Nanobody design against a phage integrase SAM-like domain

A phenylalanine ends the target chain, offering an aromatic ring just beyond a short strand and loop. The target is the phage integrase SAM-like domain-containing protein from Chitinophaga skermanii, possibly a single domain of it, and the binder is a nanobody. All structures and binding outcomes here come from computation, and none has been tested experimentally.

Target sequence: MHTTIFKEIWQRDIMPLQGTTIKTQTRQLTNEIVAVTGTHLTRISSNHRESSIPYEKFEIVFNELLKNGTITRKQIDTLNKSIHPKIRAASIMMAVFVKVKGTHYIHETGELVWLDSF

Starting nanobody: QVQLQESGGGLVQAGGSLRLSCAASGSSFIIINMGWYRQAPGKEREFVAGINLNGDTNYADSVKGRFTISRDNDTVYLQMNSLKPEDTAVYYCAAKEFRGGGVVDREIYWGQGTQVTVSS

The predicted pose of the binder on its target:
């Protein structure tokens, strides 16, 4: 059975977030998802600031999740640090990945786990 | 380690129903996936249905609309309706364990199997 390709996950689980509000996992801060295109996700944070996150950054994080079977917000932050050091994207990216079918967030450890399928 | 005990198999006429159950025990960790496979005489074991920790389900095309998988903690059920003679097989429970932290072994555990026989 073919495992998931991130472009398909993006279309299936992430693009439909457009027009919704989601919350970060630890601080429960609201983010309005104003646009999700083939190239980026745009959100308005709880501080009323708009920012965009490229598709490529989500793909890099997802590939790390698949490679290790798990990922934390700290690991996401490390992956993104060299590209957007001023943007606190790790928290919103985690909140987005929690919406992806096949993931499970463990609140006690802060780990996002890839459940996979048979 | 993880032990899986199936029950609910038997003999049923075509068009009938059966409900399989499988309880997992002996796990010190999270069971992230449970499911069912089946093996008919002379054939390879094939996937039937799976359910993950979040309740997401997936099914083989041959059983969609007739079989329903469900889960309560570490017990998985397979409701089999509109049974056909080609559903005759030994049904095996399967489970995947997540041991926490990083890329730790995700062992698949298997039950001993339960016979389902559908007569015409």
């Amino acid at each position: 059975m073919h495992t998931t390709i991130f472009k398909e996950i993006w279309q299936r689980d992430i693009m439909p977030l457009q027009g919704t509000t989601i919350k970060t996992q630890t601080r429960q801060l609201t983010n309005e998802i104003v646009a999700v295109t083939g190239t980026h996700l745009t959100r308005i944070s709880s501080n009323h600031r708009e920012s965009s996150i490229p598709y490529e950054k989500f793909e890099i994080v997802f590939n790390e999740l698949l490679k290790n079977g798990t990922i934390t917000r700290k690991q996401i932050d490390t992956l993104n640090k060299s590209i957007h050091p001023k943007i606190r994207a790790a928290s919103i990216m985690m909140a987005v990945f929690v919406k992806v079918k096949g993931t499970h967030y463990i609140h006690e450890t802060g780990e996002l786990v890839w459940l996979d399928s048979f | 380690q993880v032990q899986l005990q199936e029950s609910g198999g038997g003999l049923v006429q075509a068009g009938g129903s059966l409900r399989l159950s499988c309880a997992a025990s002996g796990s010190s960790f999270i069971i992230i996936n449970m499911g069912w496979y089946r093996q008919a005489p002379g054939k390879e074991r094939e996937f039937v249905a799976g359910i993950n920790l979040n309740g997401d389900t997936n099914y083989a095309d041959s059983v969609k609309g007739r079989f329903t998988i469900s889960r309560d903690n570490d017990t998985v059920y397979l409701q089999m309706n509109s049974l056909k003679p080609e559903d005759t097989a030994v049904y095996y429970c399967a489970a995947k364990e997540f041991r926490g932290g990083g890329v730790v072994d995700r062992e698949i555990y298997w039950g001993q199997g339960t016979q389902v026989t559908v007569s015409s």

Numbering runs sequentially along each chain and follows no antibody scheme. At the start, the nanobody's framework residues Tyr37 and Phe47 meet the target's Phe118, CDR2 lies against the target's His104 and Leu115, and CDR3 pairs with the target's Asp116. Each step mutates the baseline, the best design so far.

Step 1, K96Y in CDR3, is predicted to bind worse. The binder's Lys96 forms a salt bridge with target Asp116, hydrogen-bonds to the Ser117 backbone and rests against Phe118. Tyrosine yields no reliable model of the complex, possibly because it lacks the positive charge. Lysine stays.

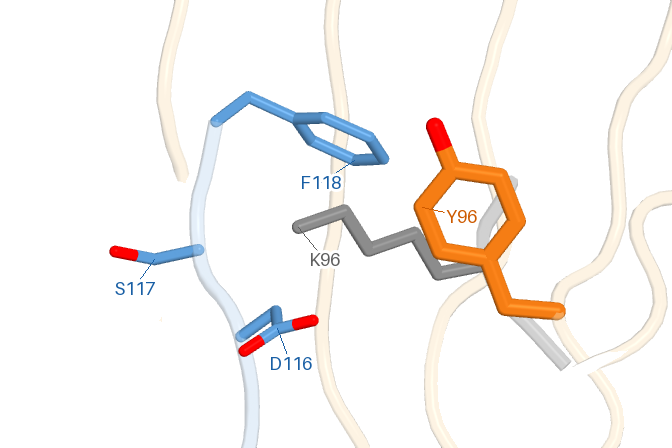
K96Y near target Asp116, Ser117 and Phe118, with the old side chain gray, the new one orange and target residues blue. Here and below, any dashes link polar atoms that lie close in one sampled model; only those that persist from model to model count as bonds in the text.

In step 2, S28T in CDR1 leaves predicted binding about the same. Neither serine nor threonine holds a lasting contact with the target, so the extra methyl probably has nothing to act on. The baseline is unchanged.

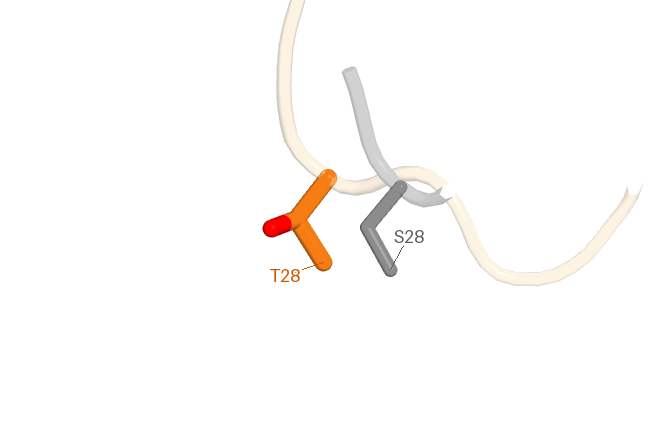
S28T, with no target residue near enough to draw.

Step 3, G102A in CDR3, is favored by the calculation and becomes the baseline. Glycine grazes target Asn68 and Thr70, while alanine brushes Lys67, Asn68 and Gly69 at the end of a helix. Such light contacts explain little, though alanine may steady a glycine-rich loop.

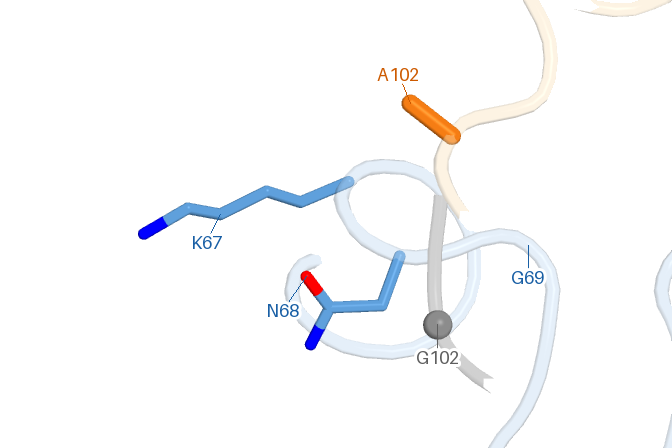
G102A near target Lys67, Asn68 and Gly69, with the old binder laid onto the new pose.

With N33W in CDR1, step 4, predicted binding is much weaker. The binder's Asn33 hydrogen-bonds to the backbone of target Asp116 and touches Phe118. Tryptophan gives no dependable pose and is dropped. Its double ring is probably too large to sit so close to the target's tail.

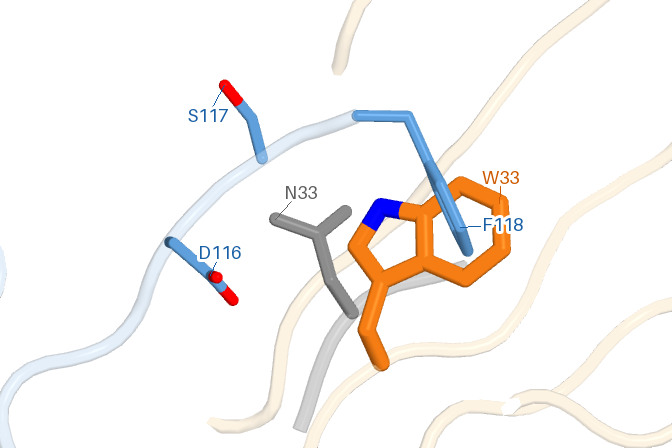
N33W beside target Asp116, Ser117 and Phe118.

Step 5, I108M in CDR3, is predicted to be harmless but brings no gain, so isoleucine stays. Both side chains lie against target Phe118, suggesting that this side of the ring accepts either a branched or a flexible hydrophobic neighbor.

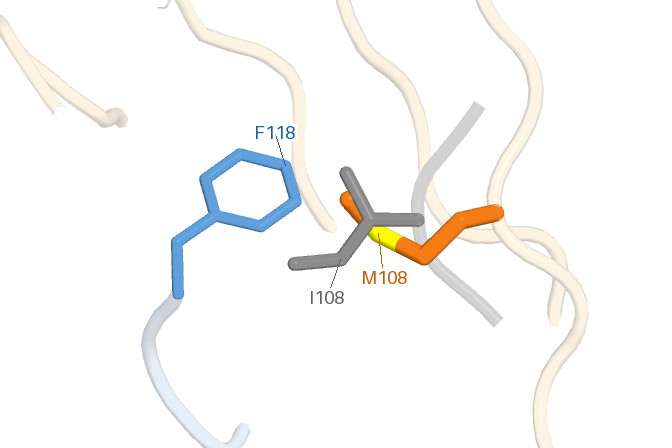
I108M next to target Phe118.

The calculation strongly disfavors step 6, R106E in CDR3. The binder's Arg106 hydrogen-bonds to the backbones of target Gly69 and Trp114 and forms a salt bridge with Asp116. Glutamate cannot donate those bonds and would face a like charge, which may be why no convincing complex emerges. Arginine is retained.

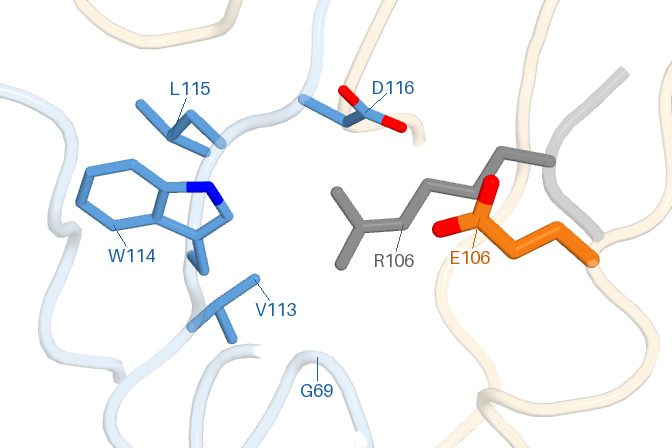
R106E with target Gly69, Val113, Trp114, Leu115 and Asp116.

Step 7, N52F in CDR2, is predicted to bind far worse and is discarded. The binder's Asn52 sits against target Leu115. A phenyl ring might seem a good partner for leucine, but the variant has no trustworthy pose, perhaps for lack of room.

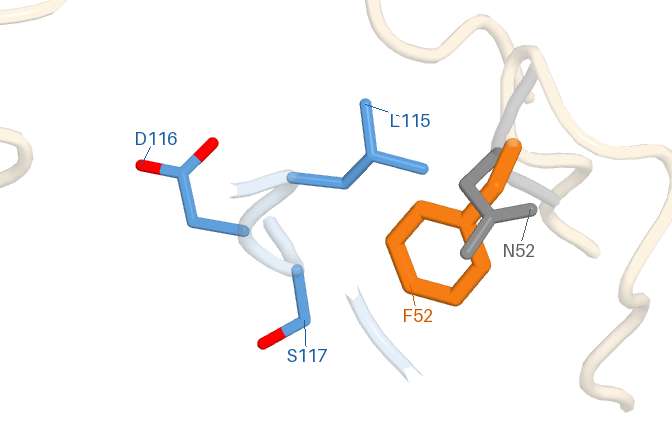
N52F near target Leu115, Asp116 and Ser117.

Predicted binding is stronger in step 8, L53I in CDR2, which enters the baseline. Isoleucine keeps leucine's contacts with target His104 and Leu115, and the binder's Asp56 now leans on target Lys101. The two residues are the same size, so branching nearer the backbone may simply fit this surface better.

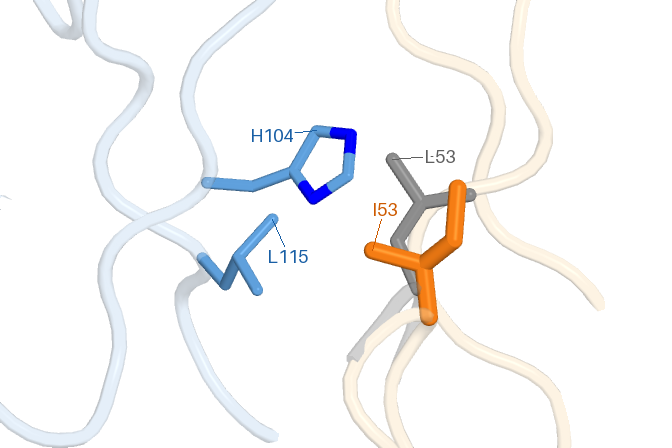
L53I against target His104 and Leu115.

Step 9, R106W in CDR3, is predicted to be very harmful, and arginine again stays. Its bonds to target Gly69, Trp114 and Asp116 give way to an unreliable model. Since neutral tryptophan fares badly as glutamate did, the likely common cause is the loss of arginine's long reach and multiple hydrogen-bond donors.

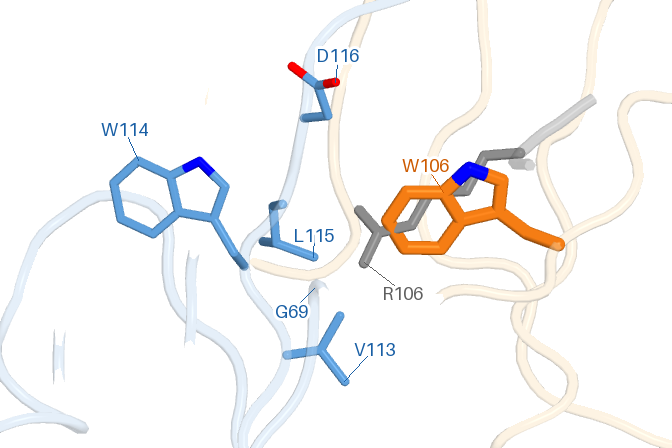
R106W with target Gly69, Val113, Trp114, Leu115 and Asp116.

Step 10 repeats K96Y on the current baseline, and it is predicted to bind much worse. Here lysine lies against target Asp116 and Phe118 and keeps its salt bridge to Asp116. Tyrosine again produces no credible pose and is rejected, so the preference for lysine holds in both backgrounds.

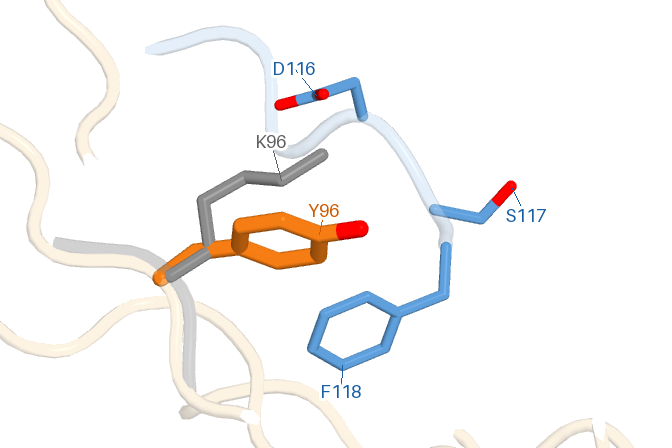
K96Y near target Asp116, Ser117 and Phe118, with the variant laid onto the earlier design's pose.

G35W in CDR1, step 11, is heavily disfavored by the calculation. Glycine only skims target Phe118. Tryptophan presses against it, and the binder's Asn52 and Asn58 also reach it, but framework Tyr37 and Phe47 lose the ring and Asn33 loses its bond to the target's Asp116 backbone. The added bulk seems to push Phe118 out of its pocket. Glycine remains.

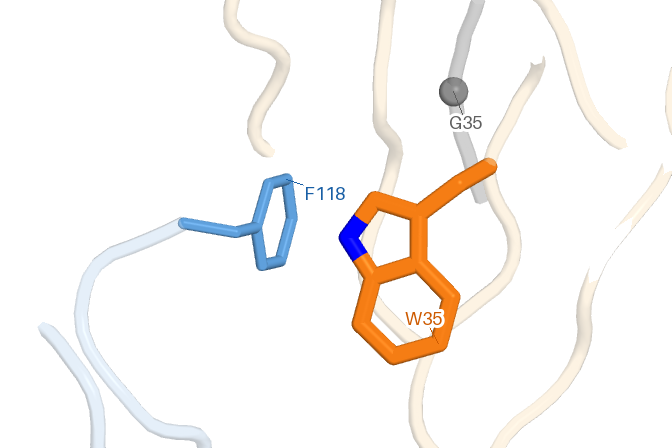
G35W beside target Phe118.

Step 12, F98M in CDR3, makes little difference to predicted binding and is not adopted. Methionine covers the same target residues as phenylalanine, Thr70, Ile106 and Val113, although the binder's Asp56 loses touch with target Lys101. This largely nonpolar patch apparently does not require an aromatic ring.

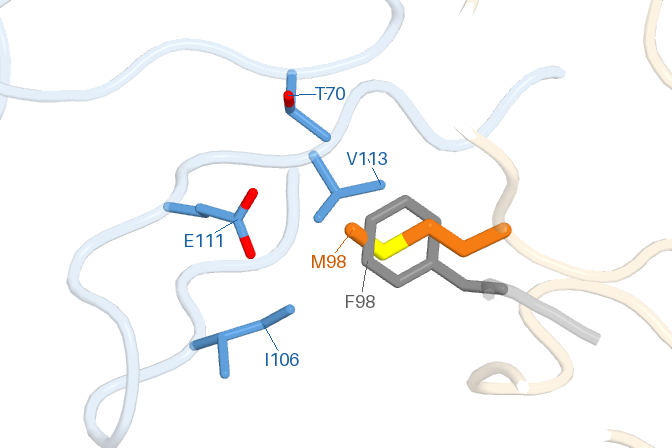
F98M among target Thr70, Ile106, Glu111 and Val113.

Step 13, N52D in CDR2, is predicted to bind better and is carried forward. Aspartate touches target Leu115 just as asparagine does, and the differences lie elsewhere. The binder's Asn33 gains a hydrogen bond to the target's Leu115 backbone. Its Lys96 trades packing against target Asp116 for a bond to that residue's backbone, and its Arg106 loses the salt bridge to Asp116. The tail may sit more favorably, but the contacts do not show why the charge helps.

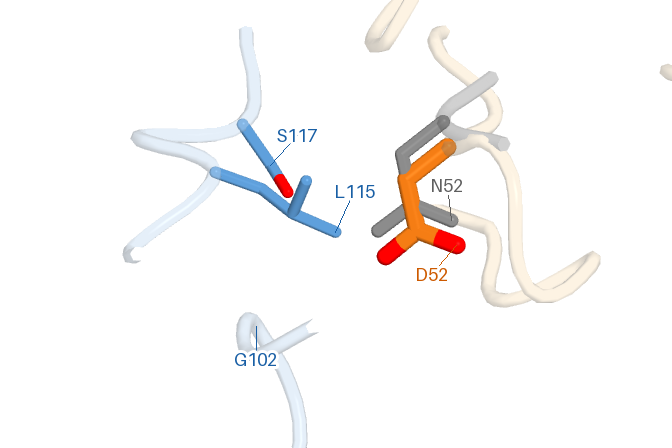
N52D near target Gly102, Leu115 and Ser117.

For step 14, I53F in CDR2, predicted binding is weaker, so isoleucine is kept. Phenylalanine still meets target His104 and Leu115, and the binder's Asp52 even gains a hydrogen bond to target Ser117. The contacts do not account for the decline, though the ring may fit less well than a compact aliphatic group.

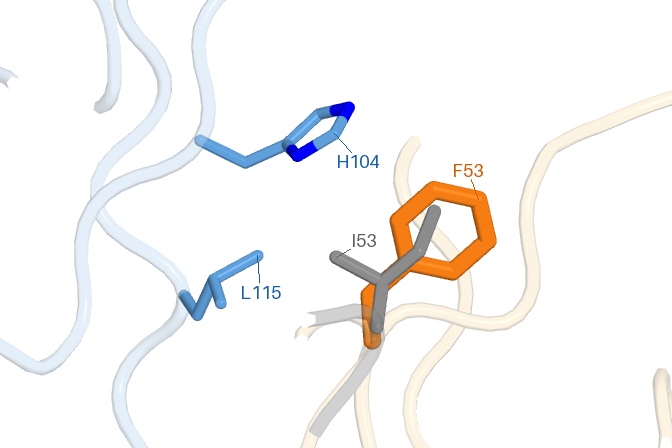
I53F against target His104 and Leu115.

Step 15, F98E in CDR3, is predicted to bind far worse and is set aside. Phenylalanine covers target Thr70, Ile106 and Val113, whereas glutamate leaves the pose uncertain. Given that methionine is tolerated, the probable cost is placing a charge on a nonpolar patch, close to the target's acidic Glu111.

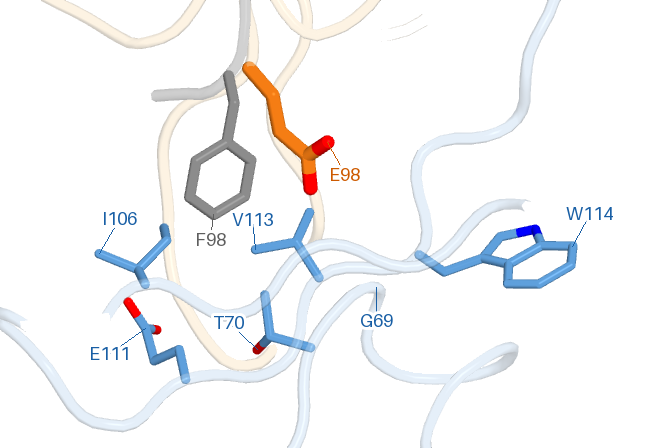
F98E near target Gly69, Thr70, Ile106, Glu111, Val113 and Trp114, with the variant laid onto the earlier design's pose.

N33V in CDR1, step 16, is predicted to be helpful and joins the baseline. Asparagine hydrogen-bonds to the backbone of target Leu115 and touches Phe118. Valine gives up the bond but nestles against Leu115, Ser117 and Phe118. Taken with the tryptophan result, this suggests that a small, snug side chain matters more here than a polar one.

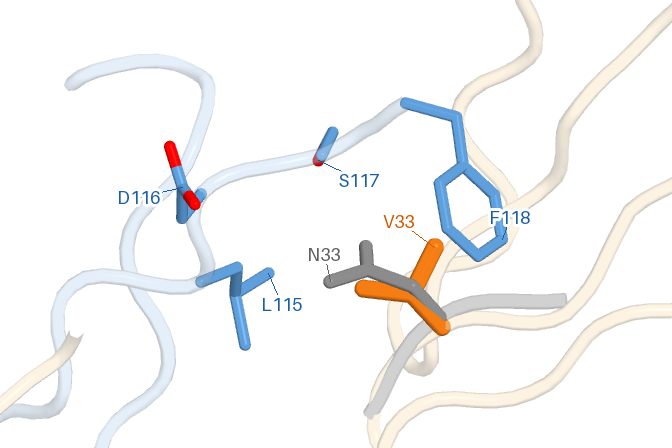
N33V with target Leu115, Asp116, Ser117 and Phe118.

In step 17, G35K in CDR1, predicted binding is much weaker, and glycine stays. Where glycine scarcely reaches target Phe118, lysine contacts it and hydrogen-bonds to the Ser117 backbone. The binder's Asn58 also meets the ring, but Tyr37 and Phe47 lose it, and Asp56 leaves target Lys101. As with tryptophan, a long side chain appears to take the space that Phe118 needs.

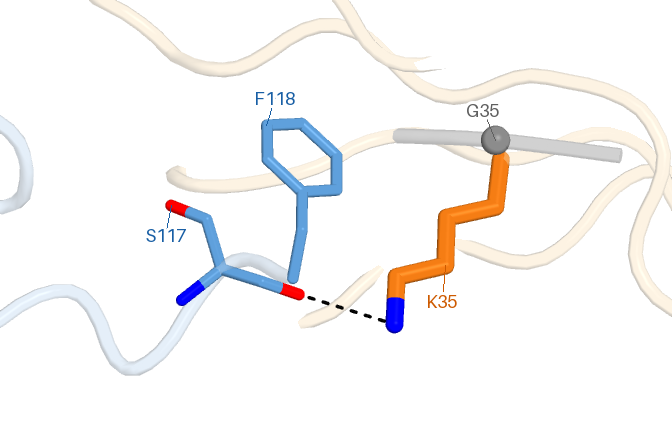
G35K beside target Ser117 and Phe118.

Step 18, the reversion D52N in CDR2, is strongly disfavored by the calculation, so aspartate stays. Both residues touch target Leu115. With asparagine, the binder's Arg106 regains its salt bridge to target Asp116, and Lys96 packs against Asp116 while shifting its backbone bond from there to Ser117. The binder's Val33 loses target Ser117, and its Asn58 loses a bond to the Phe118 backbone. Aspartate may help position the tail, and the restored salt bridge does not compensate in the prediction.

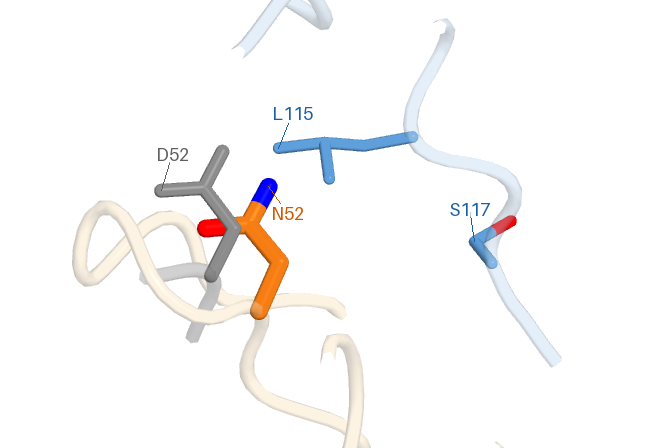
D52N near target Leu115 and Ser117.

The best design is the baseline from step 16, carrying N33V, N52D, L53I and G102A. It is predicted to bind far better than the starting nanobody, and its interface is modelled with confidence.

Final nanobody: QVQLQESGGGLVQAGGSLRLSCAASGSSFIIIVMGWYRQAPGKEREFVAGIDINGDTNYADSVKGRFTISRDNDTVYLQMNSLKPEDTAVYYCAAKEFRGGAVVDREIYWGQGTQVTVSS

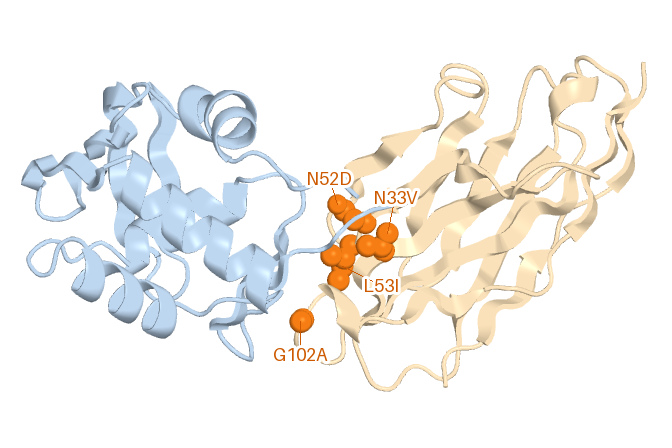
The final complex, with the target pale blue, the binder pale orange and the side chains that differ from the start as orange spheres.

The predictions favor a binder that cradles the target's tail, from Leu115 to Phe118. The Phe118 ring is surrounded by the binder's Val33, Tyr37, Phe47, Ala94, Lys96 and Ile108, with Gly35 leaving it room. Around target Leu115, the preferred binder residues are a small hydrophobic valine at 33, aspartate at 52 and isoleucine at 53. The binder's Lys96 supplies a positive charge for target Asp116, and its Arg106 supplies hydrogen bonds to the target's Gly69 and Trp114 backbones. Binder position 98 suits a nonpolar side chain, phenylalanine or methionine, over target Thr70, Ile106 and Val113, and alanine is preferred to glycine at binder position 102.

The calculations argue against large side chains at binder positions 33, 35, 52 and 53, against an acid at 98, and against the replacements tried for Lys96 and Arg106. They also disfavor new contacts with target Phe118 that come at the cost of its place against the framework.